Antibody variants against a DksA C4-type domain-containing protein from Actinomycetes

Target sequence: MHVPEQIPDHLDFVGRGWHPLLTRLHEQLVAVSPSYSVQQVKEKYGTLRIHLYTGMLRHLNLGNTDWPDPDQAARYKDEDDAARALVHAAEQESARTCEACGNPGVPRDRAWIKTLCDDCAGHR

Starting antibody, numbered sequentially along each chain: VH: QVQLVQSGAEVKKPGSSVKVSCKASGYTFDYAYVSWVRQAPGQGLEYLGIILTFPGKANYNEKFKGRVTITADKSTSTAYMELSSLRSEDTAVYYCAREEIPSSSAPEPELVWGQGTMVTVSS VL: DVVMTQSPLSLPVTLGQPASISCRSSQSLVDSNGRTLFYWFQQRPGQSPRRLIYKVSNLDSGVPDRFSGSGSGTDFTLKISRVEAEDVGVYYCMQSLGGQYTFGQGTKLEIK

Co-folded model of the target and the binder:
Amino acid sequence: MHVPEQIPDHLDFVGRGWHPLLTRLHEQLVAVSPSYSVQQVKEKYGTLRIHLYTGMLRHLNLGNTDWPDPDQAARYKDEDDAARALVHAAEQESARTCEACGNPGVPRDRAWIKTLCDDCAGHR
Amino acid sequence: QVQLVQSGAEVKKPGSSVKVSCKASGYTFDYAYVSWVRQAPGQGLEYLGIILTFPGKANYNEKFKGRVTITADKSTSTAYMELSSLRSEDTAVYYCAREEIPSSSAPEPELVWGQGTMVTVSS
Amino acid sequence: DVVMTQSPLSLPVTLGQPASISCRSSQSLVDSNGRTLFYWFQQRPGQSPRRLIYKVSNLDSGVPDRFSGSGSGTDFTLKISRVEAEDVGVYYCMQSLGGQYTFGQGTKLEIK
């Protein structure tokens, strides 16, 4: 049985404050791309960075060597566009969500840029 | 509008390789088919292969499998066709052609052609 | 391999008269979704090829309605109801089944 590695398997790569928004993203992604898998989930410059295997890339990377016909290609493009929109919205939300606690936060100008609330930024 | 500009003519010796470029302008490079077709002097059209520009996967005419490599570079909006182990029979004009993959309900997209690249293989 | 055989290979036509080009494939061009993956191309002298008709009978954008395509399975026909001077060139049929595209030999259309 092949179970794709999805967002719940990648929560530990970022702070706990972002786990709820990632869990919501996963639920939304399953609705448009049930078999999606994670290429990468990380924090960079205070925001989430999320790369997935959906649609065309998933089709070809799962060892399927069949060339998709035009209707399959169009459906894969629709899936990819929907998934990309969901990822973009989640990445934007992360820029205003404290990575440590999940409360509203802002990017902090430090040696390592992070999005934190006032309380989490003050506890050094 | 989409415009495809190919690299200039090449003269090659037997046994060498040639790499022809096909630069797209005017539209998004991703989610398109770029196909490669050649035409020997006085001859008909012959298909070499096709690439989906995202994720960069190619499919080849079986006749040329092992000698042809088709790639895409998103950062320059350029597709490439490389033909190795050249023979005199490979002397031809090489064309690229591009077609967008539309959303599932959209009409059939336009197929746009490059101007052609003459490759001459001679001793 | 799918072989595409065109007839005739040379087609002299009087201006204003109809023209017809046949193409036969060595096997059915119907895919698993019931679509027929058959196309017509035109190449005017000194120009890149141009797609005229996709999926048997659908005119590509900008193609005059004096062109029509028909056929099914293995036998296909391109018709020009009234040939004009700008129609001079070589016409190719093409199939795309399984991503393994092949062209017919070409039909050279000339004005008598």

All structures and outcomes here are computed, and none rests on a binding measurement.

Mutant 1. What does light-chain N33H do in CDR-L1?

Prediction: It is inferior by the score to the start, which remains the working design. A small amide becomes a larger imidazole ring, but neither antibody is placed reliably on the target, so contacts cannot explain the result.

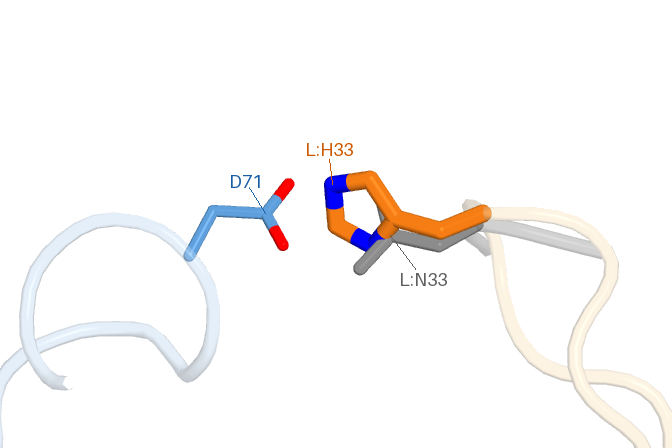
Light-chain N33H near target Asp71, with the old side chain overlaid in gray, the new one in orange and target residues in blue. In every panel, a dashed line is a polar contact in that particular model; only those that persist from model to model count as bonds in the text.

Mutant 2. How does heavy-chain K57G fare in CDR-H2?

Prediction: The modelled interaction gets weaker. Glycine removes a long, positive side chain and loosens the backbone. With both poses uncertain, no particular contact can be blamed.

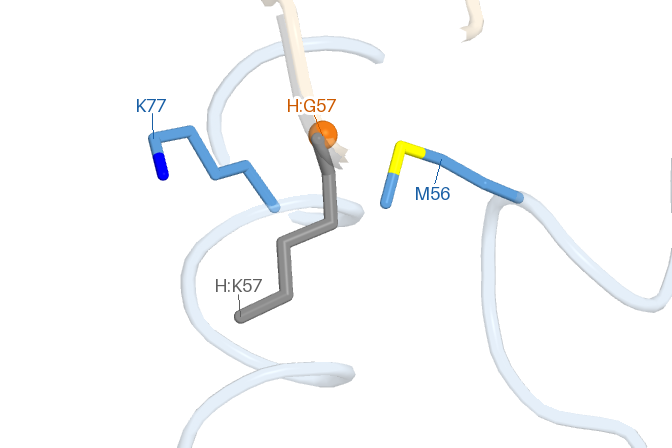
Heavy-chain K57G, overlaid near target Met56 and Lys77.

Mutant 3. What follows from heavy-chain Y33G in CDR-H1?

Prediction: The swap is expected to destabilize the complex. It takes away an aromatic ring and its hydroxyl, though the docking is again too doubtful to show what they touch.

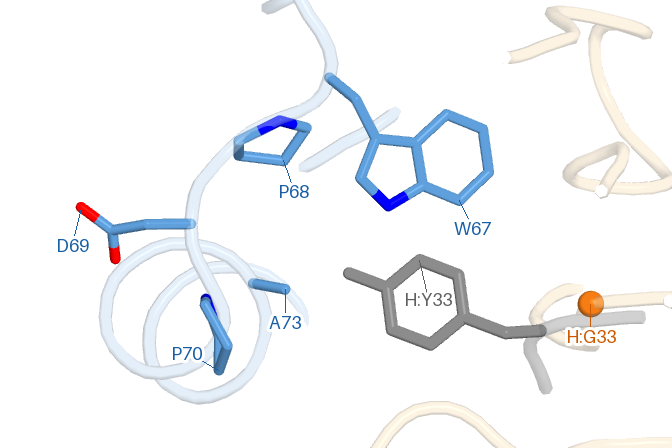
Heavy-chain Y33G with target Trp67, Pro68, Asp69, Pro70 and Ala73.

Mutant 4. What is the effect of light-chain D31N in CDR-L1?

Prediction: The modelled interaction gets far stronger, and this mutant becomes the working design. A well-defined pose appears, with light-chain Asn31 hydrogen-bonded to Asp69 in a target loop. Aspartate would probably repel that carboxylate, whereas asparagine offers a neutral hydrogen-bond donor of similar size.

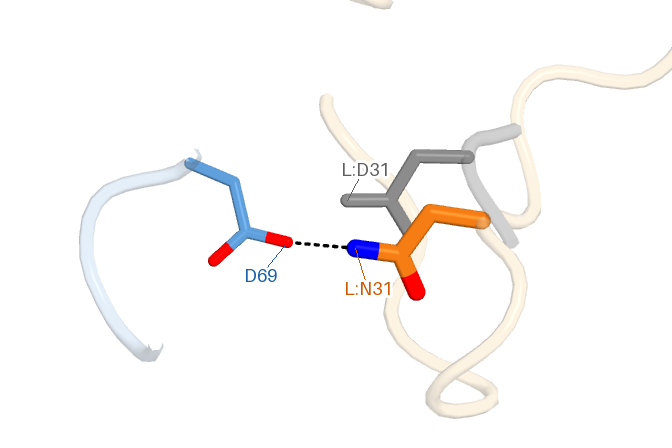
Light-chain D31N beside target Asp69.

Mutant 5. How does the complex respond to heavy-chain Y31I in CDR-H1?

Prediction: The mutant is far inferior by the score. The tyrosine rests against Lys77 and hydrogen-bonds to Asp80, both in a target helix. With isoleucine the pose becomes uncertain, plausibly because it lacks the reach and the hydroxyl.

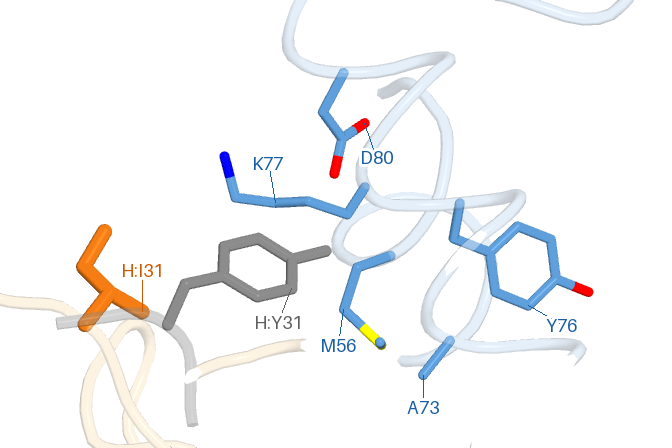
Heavy-chain Y31I with target Met56, Lys77 and Asp80.

Mutant 6. What happens with heavy-chain I101V in CDR-H3?

Prediction: The modelled interaction weakens. Valine, one carbon smaller, still meets target Ala73 and Lys77, but surrounding contacts shift. Heavy-chain Tyr33 loses its hydrogen bonds to the backbone of target Pro68 and Asp69, and heavy-chain Tyr31 trades target Lys77 for Arg84. Gains such as a hydrogen bond from light-chain Asn33 to target Asp71 apparently fail to compensate.

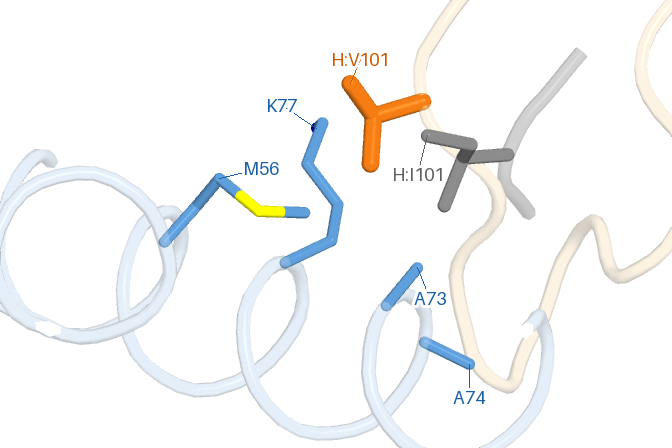
Heavy-chain I101V with target Met56, Ala73, Ala74 and Lys77.

Mutant 7. What does heavy-chain S103N do in the same loop?

Prediction: It is about level by the score and is not kept. Serine and asparagine both merely graze target Ala74, Lys77 and Asp78, which may be why either serves.

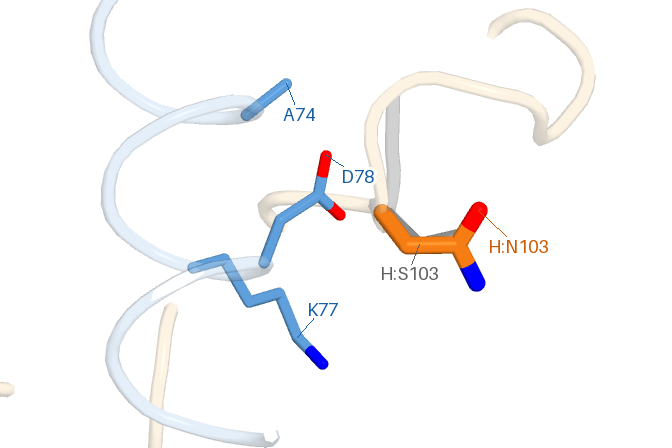
Heavy-chain S103N near target Ala74, Lys77 and Asp78.

Mutant 8. How does heavy-chain I50Y fare in CDR-H2?

Prediction: It is expected to destabilize the complex severely. The isoleucine lies against Trp67 in the target loop, while the mutant has no dependable pose. Tyrosine may be too bulky for this hydrophobic contact.

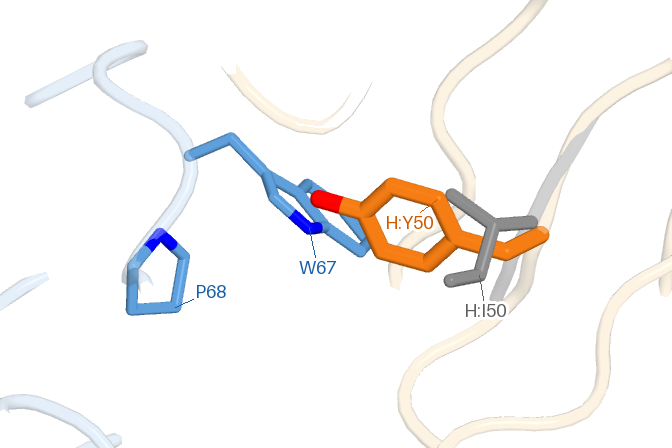
Heavy-chain I50Y, laid onto the earlier pose beside target Trp67 and Pro68.

Mutant 9. What comes of heavy-chain I101L in CDR-H3?

Prediction: The modelled interaction gets much weaker. Leucine keeps target Lys77 but loses Ala73. Heavy-chain Tyr33 also leaves Ala73 and loses its bond to the target Asp69 backbone, while heavy-chain Leu52 parts from target Trp67. New contacts elsewhere with target Trp67 and Ala74 do not offset this. Taken with valine, the result suggests that both isoleucine's size and its branching matter.

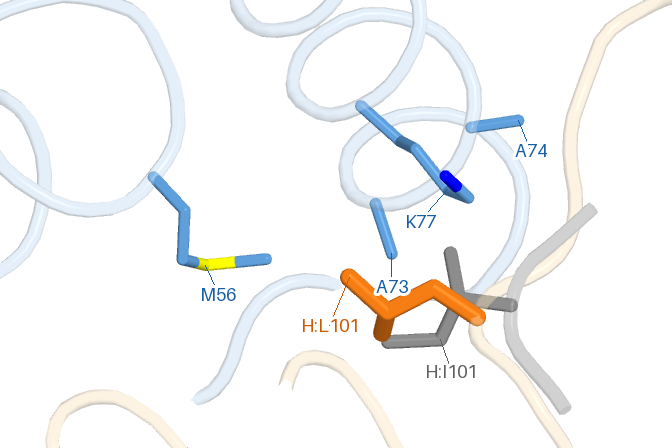
Heavy-chain I101L with target Met56, Ala73, Ala74 and Lys77.

Mutant 10. What about the neighbouring swap, heavy-chain P102I?

Prediction: This mutant is superior by the score and becomes the working design. Like proline, isoleucine only brushes target Ala74 and Lys77. Elsewhere, heavy-chain Ser103 gains a hydrogen bond to target Asp78 and light-chain Arg35 settles against target Asp69, although heavy-chain Glu108 nears the like-charged target Asp71. Removing proline's backbone constraint may let CDR-H3 sit more comfortably.

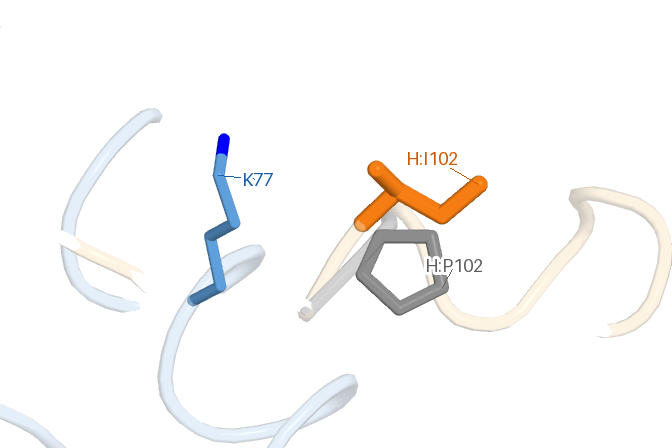
Heavy-chain P102I beside target Lys77.

Mutant 11. How does heavy-chain Y31I behave in this new background?

Prediction: The modelled interaction gets weaker. Tyrosine contacts target Lys77 and Asp80 and hydrogen-bonds to the latter, whereas isoleucine meets target Leu57 in a different pose. A purely hydrophobic side chain again seems ill suited to this charged stretch of helix.

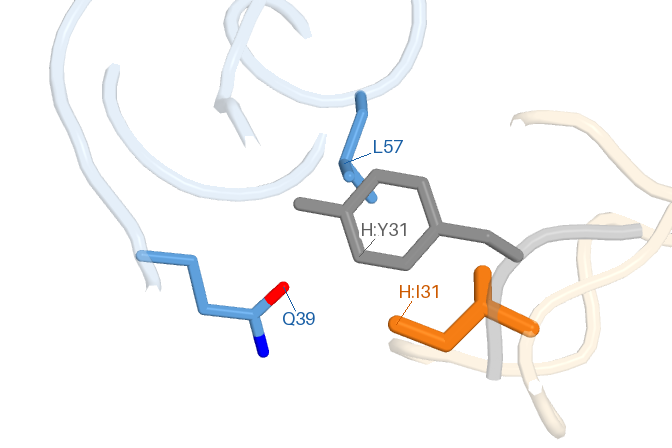
Heavy-chain Y31I, overlaid near target Gln39 and Leu57.

Mutant 12. What follows from heavy-chain F29S in CDR-H1?

Prediction: The swap is expected to stabilize the complex and joins the working design. Phenylalanine has no consistent target contact, and serine only skims target Lys77. Nearby, heavy-chain Tyr31 gains packing and a hydrogen bond with target Arg84. Heavy-chain Ile101 also reaches target Ala74, while heavy-chain Ser103 loses its bond to target Asp78. The benefit is probably indirect, through a repositioned CDR-H1.

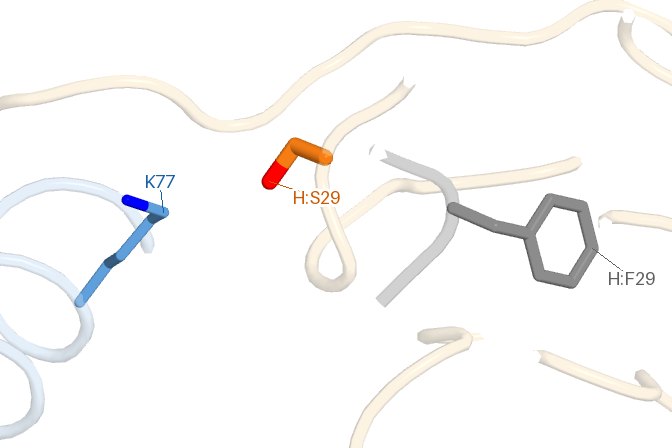
Heavy-chain F29S, overlaid near target Lys77.

Mutant 13. What is the effect of light-chain L37V in CDR-L1?

Prediction: The modelled interaction is essentially unchanged, and leucine stays. The shorter valine gives up contact with target Asp69. Light-chain Arg35 loses its salt bridge to that residue but gains contact with target Pro70, perhaps offsetting the losses.

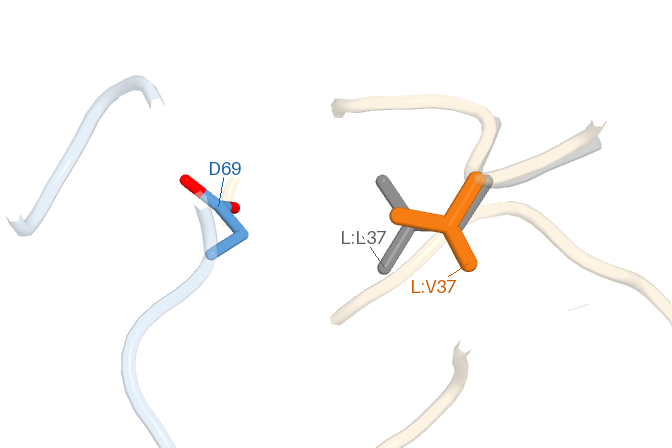
Light-chain L37V near target Asp69.

Mutant 14. What happens with light-chain R35I in the same loop?

Prediction: By the score, it is far inferior. Arginine lies against target Asp69 and Asp71 and forms salt bridges with both. Isoleucine instead contacts target Asp78 in an altered pose, suggesting that the positive charge helps orient the antibody on the acidic patch.

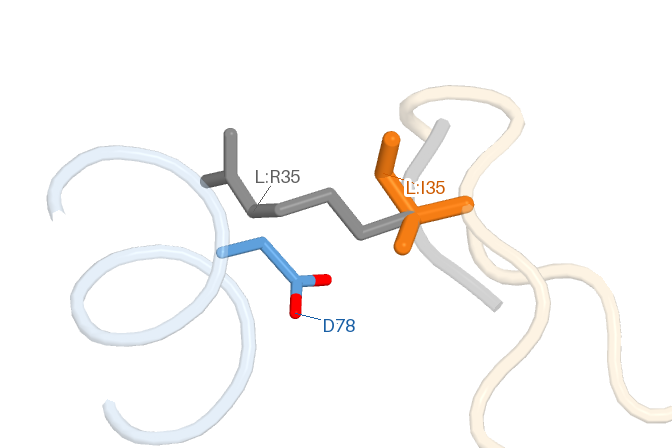
Light-chain R35I, overlaid near target Asp78.

Mutant 15. How does heavy-chain F54V fare in CDR-H2?

Prediction: It roughly ties with the working design and is not adopted. Phenylalanine sits against target Met56 and Leu57, which valine scarcely reaches. Heavy-chain Tyr31 also loses packing with target Arg84, and light-chain Asn33 loses its contacts with target Gln72. The contacts do not explain why this costs so little.

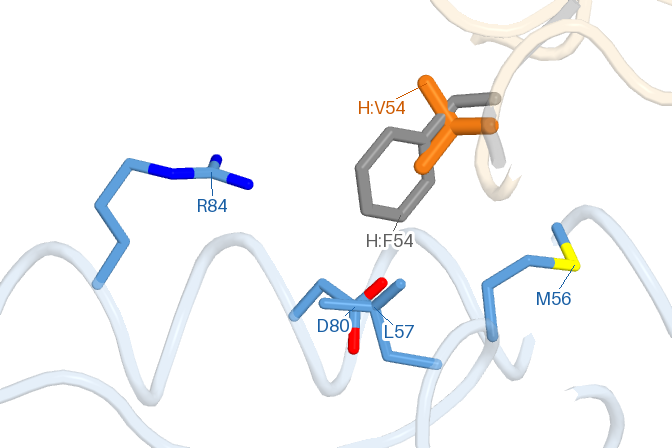
Heavy-chain F54V with target Met56, Leu57, Asp80 and Arg84.

Mutant 16. What does heavy-chain S104I do in CDR-H3?

Prediction: It is expected to destabilize the complex greatly. Serine nestles against target Ala74 and hydrogen-bonds to target Asp78 through both backbone and side chain. With isoleucine no reliable pose remains, probably because it removes the hydroxyl and crowds the helix.

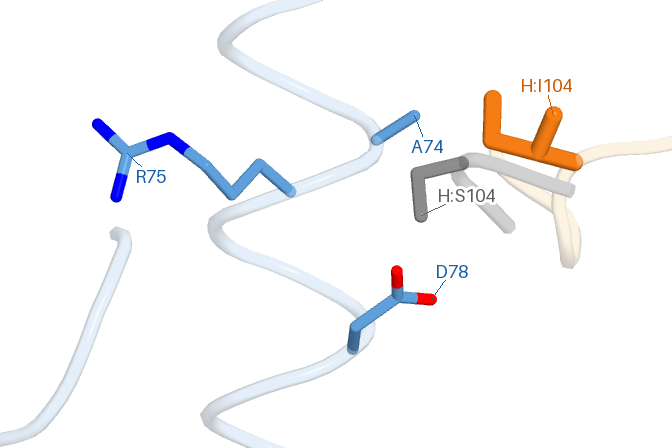
Heavy-chain S104I, laid onto the earlier pose beside target Ala74, Arg75 and Asp78.

Which design ranks highest overall?

It combines light-chain D31N with heavy-chain F29S/P102I. It is far superior to the start by the score, and its interface is confidently modelled.

Final sequence: VH: QVQLVQSGAEVKKPGSSVKVSCKASGYTSDYAYVSWVRQAPGQGLEYLGIILTFPGKANYNEKFKGRVTITADKSTSTAYMELSSLRSEDTAVYYCAREEIISSSAPEPELVWGQGTMVTVSS VL: DVVMTQSPLSLPVTLGQPASISCRSSQSLVNSNGRTLFYWFQQRPGQSPRRLIYKVSNLDSGVPDRFSGSGSGTDFTLKISRVEAEDVGVYYCMQSLGGQYTFGQGTKLEIK

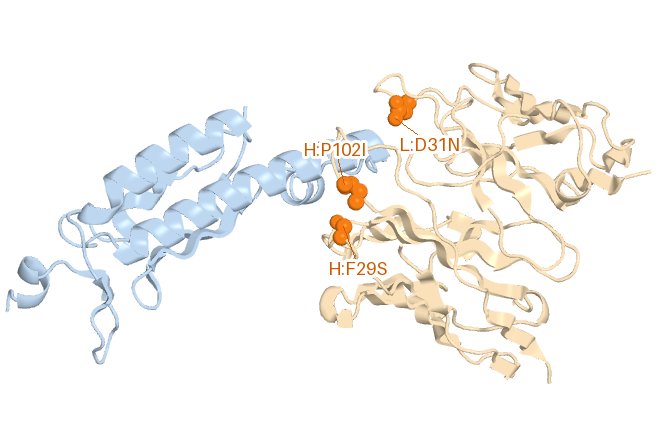
The final complex, with the target pale blue, the antibody pale orange and side chains that differ from the start as orange spheres.

What does this target want from a binder?

At target Asp69 and Asp71, the predictions favor donors and positive charge: light-chain Asn31 and Arg35, with light-chain Lys55 adding a salt bridge. Along the target helix from Ala73 to Arg84, they favor a hydrogen-bonding aromatic at heavy-chain 31, isoleucine at heavy-chain 101 and a small hydroxyl side chain at heavy-chain 104. Target Trp67 takes hydrophobic packing from heavy-chain Ile50, Leu52 and Tyr33, the last also bonding to the target loop's backbone. Heavy-chain Ser29 and Ile102 seem to help mainly through loop shape, with Ile102 making a backbone hydrogen bond to target Lys77 in the final model.

The predictions tolerate the swaps tried at heavy-chain 54 and 103 and light-chain 37. They disfavor aspartate facing target Asp69, isoleucine in place of the polar anchors, tyrosine at heavy-chain 50, and even valine or leucine at heavy-chain 101.